User: I want to learn what makes a binder better against a DUF2087 domain-containing protein from Rhodobacterales. Here are the two chains.
Target: MSRDLNALYIADLSAFARTLRDDLTGQGANPPGHQVMLGLIARAAGFRNYQQLRADASPPALSKAVARALRYFDDQGRLTSWPAQTRLQALCLWRFWAGLLPGRDYREAEISDALKDWHLFGDHVLLRRSLIDHRLMTRATDGSWYRRVEQAPPPEALAMIRADLRSRVT
Starting binder: DDNDEARAEVYFEILLYAVEQGDKKLARSTFRLAKPLLKKLRRAAKRSGRSSEFSGLMAHFRRMLKDNGLPDFEAKFEAAQ
Where does the binder sit?

Model: It is a three-helix minibinder on a mostly greasy site. The target offers F16, L20, L24, V36, M37, L40 and I41, with D23, Q27 and R43 as polar points and a loop from G28 to P32 at one side. Binder helix 1 does most of the work through R7, V10, Y11, E13, I14 and Y17. Helix 2 adds L26, S29 and L33, and helix 3 reaches the target's M1. Every structure and outcome we discuss is computed; nobody has measured binding.

User: Step 1 changes four helix 1 residues: N3→M, E5→A, V10→F and Y17→I. What happens?

Model: Predicted binding is greatly reduced, and the parent stays. In the parent, V10 lies against the target's F16, L20 and I41, while Y17 covers P32, V36 and L40. N3 and E5 do little. The variant's placement on the target is too uncertain to read new contacts. A possible reason is that F10 is too bulky for V10's place and I17 too small for Y17's, but the four mutations can't be separated.

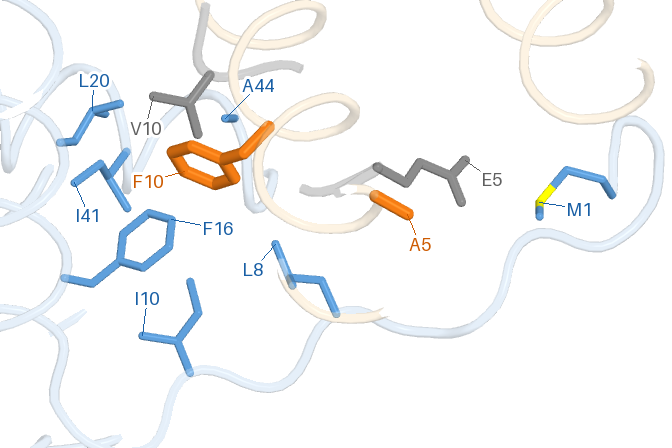
Close-up of V10→F and E5→A, old side chains gray and new ones orange, with target residues including F16, L20 and I41 in blue. Throughout, dashed lines are the polar contacts of just the one model drawn; only those that persist from model to model count as bonds in the text.

User: Step 2 makes I14→V in helix 1 and G56→R in helix 3. Better or worse?

Model: Better: a plain predicted gain, so V14 and R56 enter the parent. I14 touched the target's L24 and M37; V14 touches P32, M37 and L40 as the whole binder shifts. R56 has no lasting contact with the target. Valine is smaller but still greasy, which probably suits this surface, though the shift and the second mutation leave the credit open.

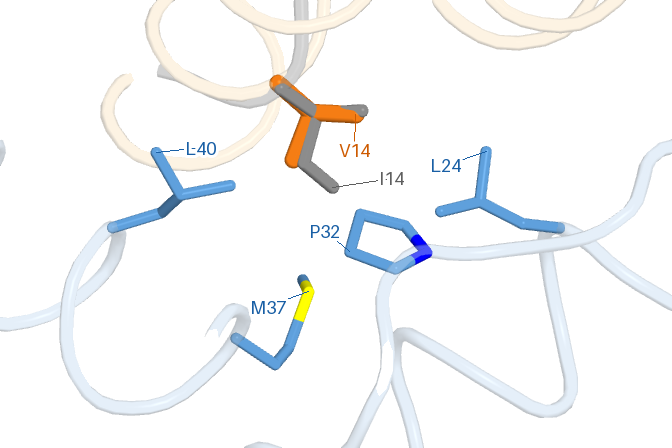
Close-up of I14→V, with target residues L24, P32, M37 and L40.

User: Step 3 tries N3→W and Y17→M in helix 1, plus S29→Y in helix 2.

Model: That brings a large predicted loss, and the parent is kept. Y17 held P32, V36 and L40 of the target, S29 sat on Q27, and N3 only grazed I10 and F16. None of the replacements can be placed with confidence. M17 is greasy but lacks an aromatic ring, which may matter beside P32; two bulky newcomers, W3 and Y29, could equally be at fault.

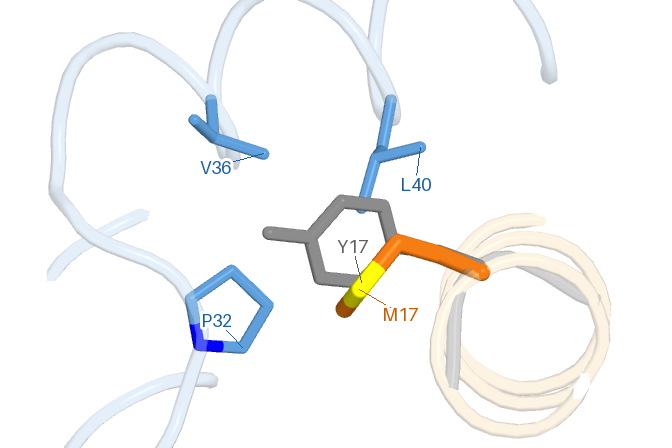
Close-up of Y17→M, with target residues P32, V36 and L40.

User: Step 4 has E9→A in helix 1, L33→V in helix 2, and R56→K with H60→N in helix 3. How does it fare?

Model: Predicted binding is reduced, plainly but not drastically, so the parent stands. L33 reaches the target's D23, L24 and Q27; the shorter V33 loses L24. H60 gives up its contact with R3, and N60 only brushes M1. A9 does gain L5, and position 56 remains idle. The lost greasy contact at L24 is a likely contributor, not a proven one.

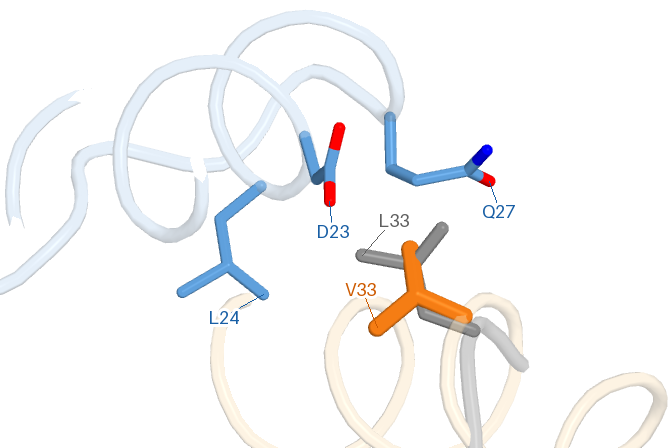
Close-up of L33→V, with target residues D23, L24 and Q27.

User: Step 5 combines A6→Q and E13→L in helix 1 with R56→G and H60→R in helix 3.

Model: A large predicted loss; nothing is carried forward. E13 rests on L40, R43 and A44 and forms a salt bridge with the target's R43. L13 keeps all three neighbours, but having no charge it can't keep the salt bridge. That loss may explain part of the drop. Meanwhile Q6 trades L8 for F16, R60 loses H60's contact with R3, and the binder shifts.

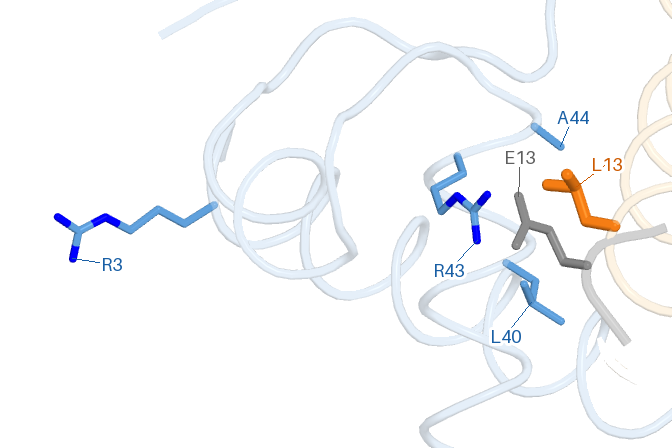
Close-up of E13→L, with target residues R3, L40, R43 and A44.

User: Would keeping the charge help? Step 6 has E13→D and E9→S in helix 1, and M64→E in helix 3.

Model: Not here: predicted binding falls a long way, and the parent remains. D13 is negative like E13 but shorter. It still meets L40 and hydrogen-bonds to the backbone of A44, yet the salt bridge to R43 is gone. Reach, as well as charge, probably counts. S9 makes only glancing contact, as E9 did, and residue 64 is away from the target in both versions.

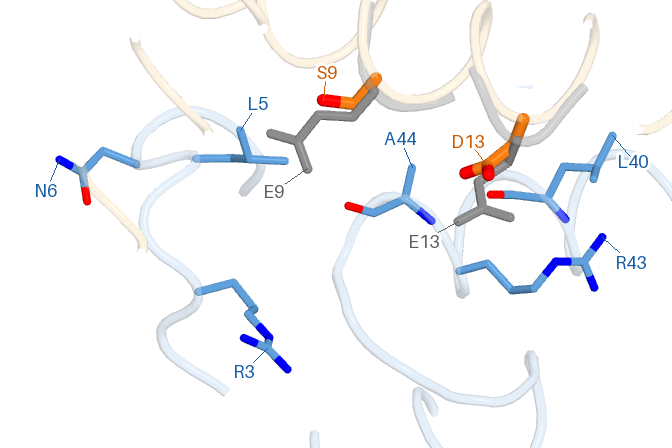
Close-up of E13→D and E9→S, with target residues including L5, L40, R43 and A44.

User: Step 7 takes N3→L and E5→R in helix 1, with S29→A in helix 2.

Model: Predicted binding is improved, by a clear margin, and L3, R5 and A29 join the parent. L3 now lies on the target's F16, which N3 merely grazed; a greasy side chain against an aromatic one is a plausible source of the gain. A29 stays on Q27 just as S29 did, and R5 has no steady partner. The gain comes even though R7 loses L20 and K25 loses G28 from their packing.

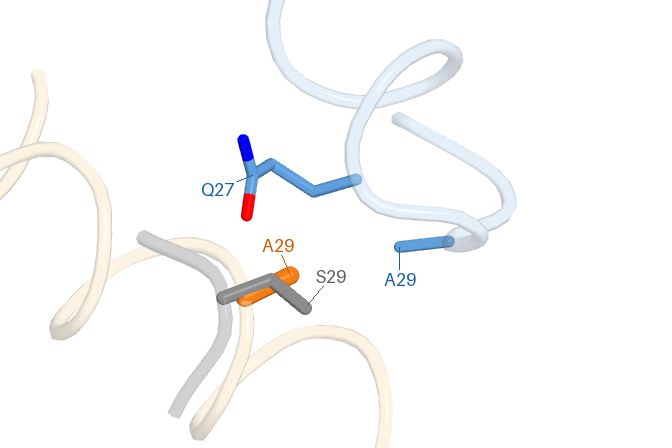
Close-up of S29→A, with target residues Q27 and A29.

User: On to step 8: R7→K, V10→P and E13→D in helix 1, and A29→E in helix 2.

Model: The predictions drop sharply, so the parent is unchanged. At stake are R7's contact with F16 and salt bridge with D23, V10's hold on L20 and I41, E13's salt bridge with R43, and A29's place on Q27. The variant has no reliable placement. Proline tends to break a helix, and V10 sits within one, so P10 is a reasonable suspect among the four.

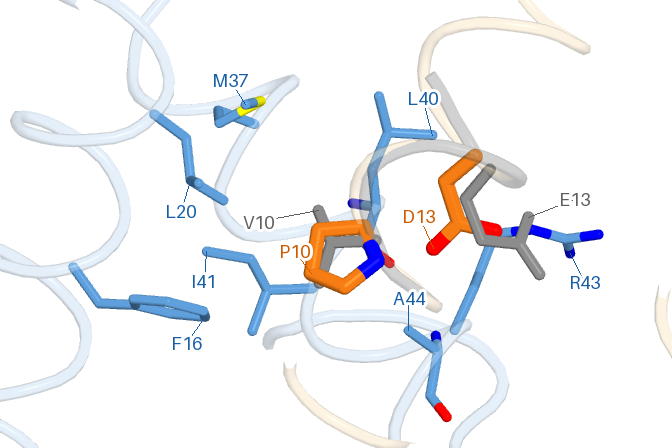
Close-up of E13→D and V10→P, with target residues including L20, I41, R43 and A44.

User: Step 9 leaves V10 alone and makes R7→N, E13→D and K25→A, the last in helix 2.

Model: Again a large predicted loss, with the parent kept. All three parent side chains have polar jobs: R7 pairs with the target's D23, E13 pairs with R43, and K25 hydrogen-bonds to the backbone of G28. N7 and A25 carry no charge, and D13 is shorter than E13. Weakened polar contacts are a fair inference, but the new placement is too uncertain to confirm them.

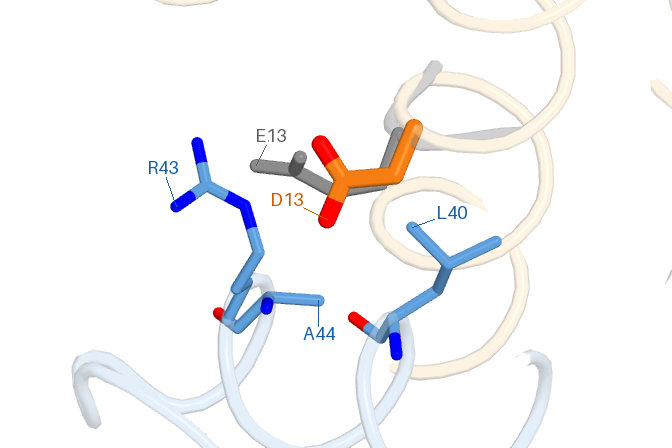
Close-up of E13→D, with target residues L40, R43 and A44.

User: Step 10 is milder: V14→I in helix 1, with A29→S and T30→A in helix 2.

Model: Predicted binding is essentially unchanged, so the parent stays as it was. I14 keeps V14's contacts with P32 and M37 and adds L24. S29 still sits on Q27, and A30 grazes L24 as T30 did. R7 and K25 also pick up L20 and G28. These extra contacts bring no overall gain, and they don't explain why.

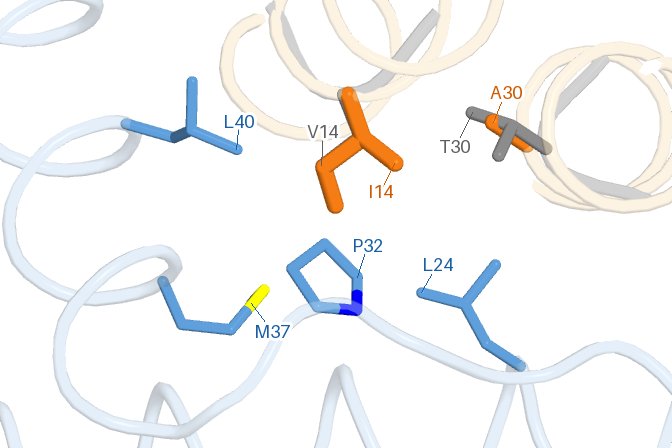
Close-up of V14→I and T30→A, with target residues L24, P32, M37 and L40.

User: What about larger greasy changes? Step 11 has V14→L in helix 1, and K25→L, L26→I and A29→F in helix 2.

Model: Predicted binding is much reduced; the parent holds. V14 had P32 and M37, K25 its hydrogen bond to the G28 backbone, L26 a patch of L24, A29 and P32, and A29 its spot on Q27. No trustworthy placement replaces them. L25 certainly can't offer K25's charge, but with four mutations at once that is only one candidate cause.

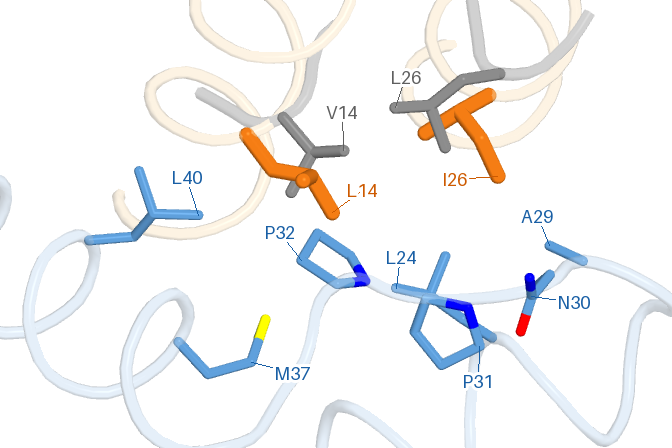
Close-up of V14→L and L26→I, with target residues including L24, A29, P32 and M37.

User: Step 12 brings D2→P, E9→L and Y11→F in helix 1, and T30→A in helix 2.

Model: This is a plain predicted gain, and P2, L9, F11 and A30 all carry forward. Y11 touched L20 and hydrogen-bonded to D23; F11 gives up that bond but covers both L20 and L24. P2 gains L8, while L9 and A30 make only light contact. Elsewhere R5 now forms a salt bridge with D4, R7 regains L20 and V14 regains L24. Broader greasy contact may be the reason, with no single mutation earning the credit.

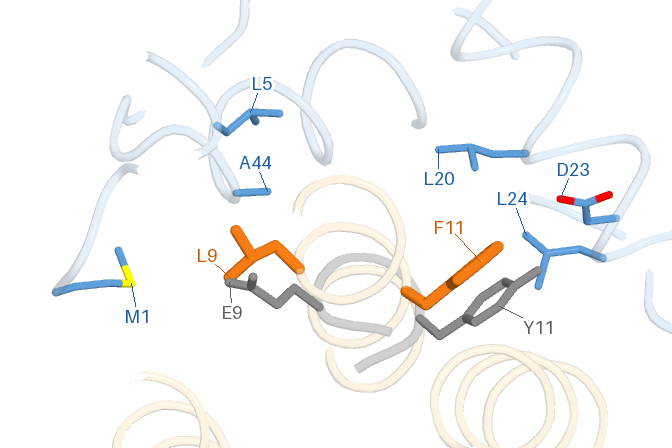
Close-up of Y11→F and E9→L, with target residues including L20, D23, L24 and A44.

User: Step 13 changes L9→F and F11→M in helix 1, A29→F in helix 2 and H60→F in helix 3.

Model: A large predicted loss, so the parent survives. M11 keeps L20 and L24, F60 keeps M1, and F29 even adds the target's G28 and A29 to Q27. But V14 loses L24, K25 loses G28 and L26 loses A29. Perhaps the bulk of F29 disturbs its neighbours, though other mutations could share the blame.

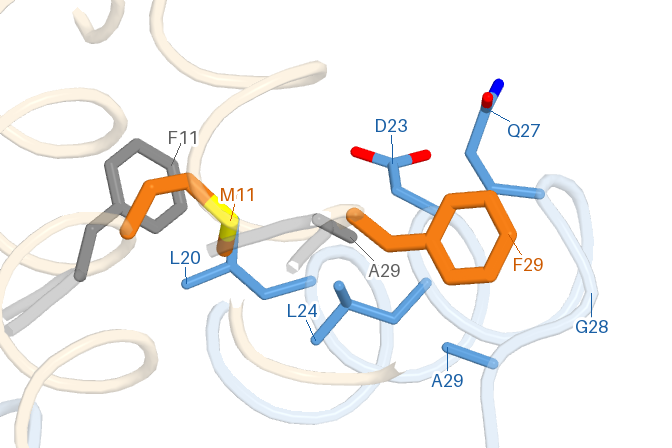
Close-up of A29→F and F11→M, with target residues including L20, L24, Q27 and G28.

User: Step 14 puts in A6→I and V10→W in helix 1, and A30→M in helix 2.

Model: Predicted binding is again far lower, and the parent stays. A6 sits on the target's L5, V10 on L20, I41 and A44, and A30 only skims L24. All three replacements are larger, and the model finds no dependable placement for them. Crowding is the simplest inference, W10 being the biggest increase.

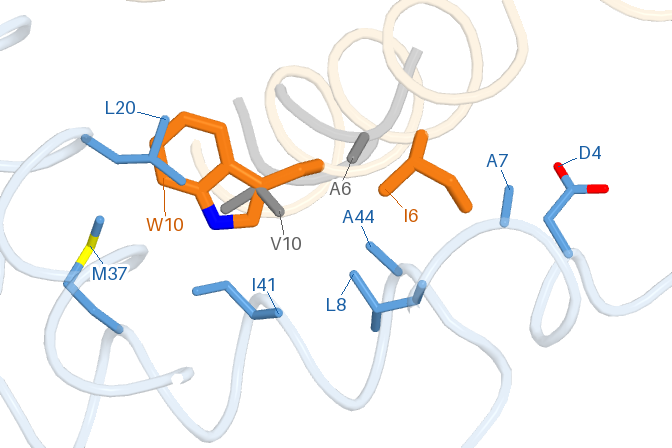
Close-up of V10→W and A6→I, with target residues including L8, L20, I41 and A44.

User: Step 15 has Y17→L in helix 1, and L26→F, A29→P and R32→K in helix 2.

Model: Much worse by prediction; no change to the parent. Y17 holds P32, V36 and L40, L26 holds L24, A29 and P32, and R32 hydrogen-bonds with Q27. L17 removes the ring, and P29 puts a likely helix breaker inside helix 2. Either could hurt, but the variant's uncertain placement doesn't say which does.

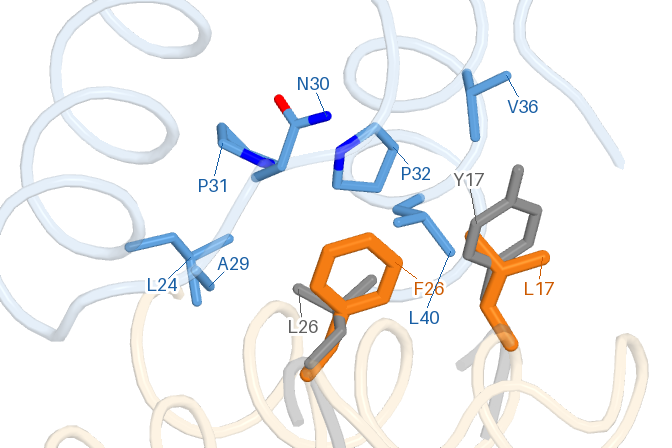
Close-up of L26→F and Y17→L, with target residues including L24, P32, V36 and L40.

User: Step 16 makes L9→A and Y17→E in helix 1, plus L26→Y in helix 2.

Model: The outcome is another large predicted loss, leaving the parent in place. E17 would set a charge among P32, V36 and L40, a poor match for greasy neighbours. Y26 is bulkier and more polar than the leucine on L24, A29 and P32. L9 barely met A44, so its change looks less telling.

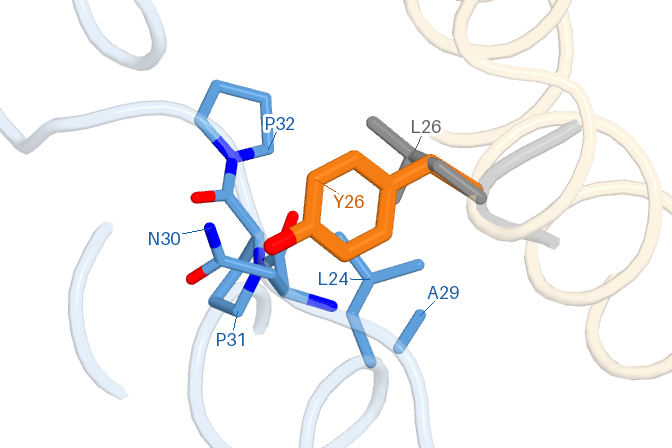
Close-up of L26→Y, with target residues including L24, A29 and P32.

User: Step 17 has just two, both in helix 1: A6→I and V14→Y.

Model: Predicted binding drops heavily, and the parent is retained. Oddly, contacts are not scarce: I6 swaps L5 for F16, A44 and A45, Y14 holds L24, M37 and L40, and L9 gains A44. What goes is P32, lost by both residue 14 and L26. The larger side chains may fit poorly, but the contacts alone don't account for so large a fall.

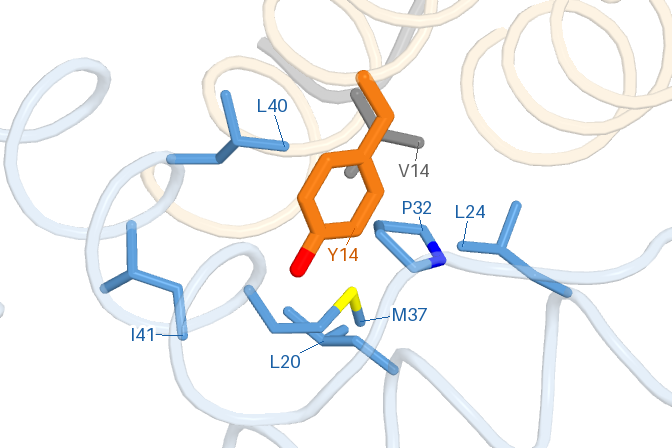
Close-up of V14→Y, with target residues including L24, P32, M37 and L40.

User: And step 18: R7→L in helix 1, with K25→Y and L33→Y in helix 2?

Model: A large predicted loss, and the parent stands. Y33 keeps D23 but loses L24 and Q27. L7 keeps F16 without L20, and Y25 only skims A29, where K25 met G28 and A29. V10 and V14 also lose L20 and L24. Two positive charges disappear near a site containing D23, which may add to the lost greasy contact.

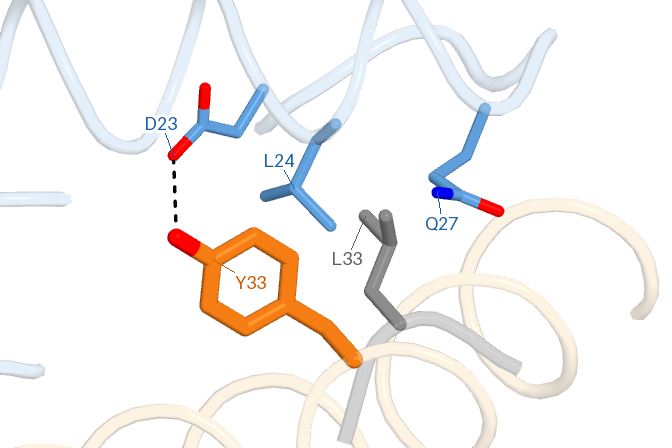
Close-up of L33→Y, with target residues D23, L24 and Q27.

User: So which design comes out on top?

Model: The parent from step 12, with a large predicted gain over the start and a confidently modelled interface.
Final binder: DPLDRARALVFFEVLLYAVEQGDKKLARAAFRLAKPLLKKLRRAAKRSGRSSEFSRLMAHFRRMLKDNGLPDFEAKFEAAQ

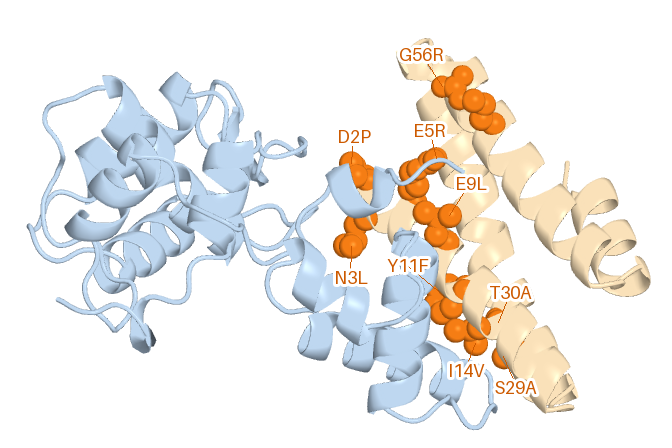
The whole final complex, target pale blue and binder pale orange, with side chains that differ from the start as orange spheres.

User: What does this target want from a binder, then?

Model: The predictions favor a greasy helix 1 with charges at chosen points. Keep V10 compact against L20, I41 and A44: F, P and W all came with large losses. Residue 14 does well as V or I over M37 and P32, but not in the sets with L or Y. Y17 belongs by P32, V36 and L40; I, M, L and E all fared badly there. L3 on F16 and F11 on L20 and L24 arrived with gains, while A6 looks best left small.

For charge, keep E13 for R43, since neither D nor L held that salt bridge. Keep R7 near F16 and L20, and K25 by G28. In helix 2, L26 and L33 suit the greasy patch around L24, and residue 29 should stay small, as A or S, beside Q27.

Avoid added bulk at 6, 10 and 29, proline inside the helices, and charge at 17. Nearly every lesson comes from mutations made together, so treat each as a computed tendency to test one position at a time.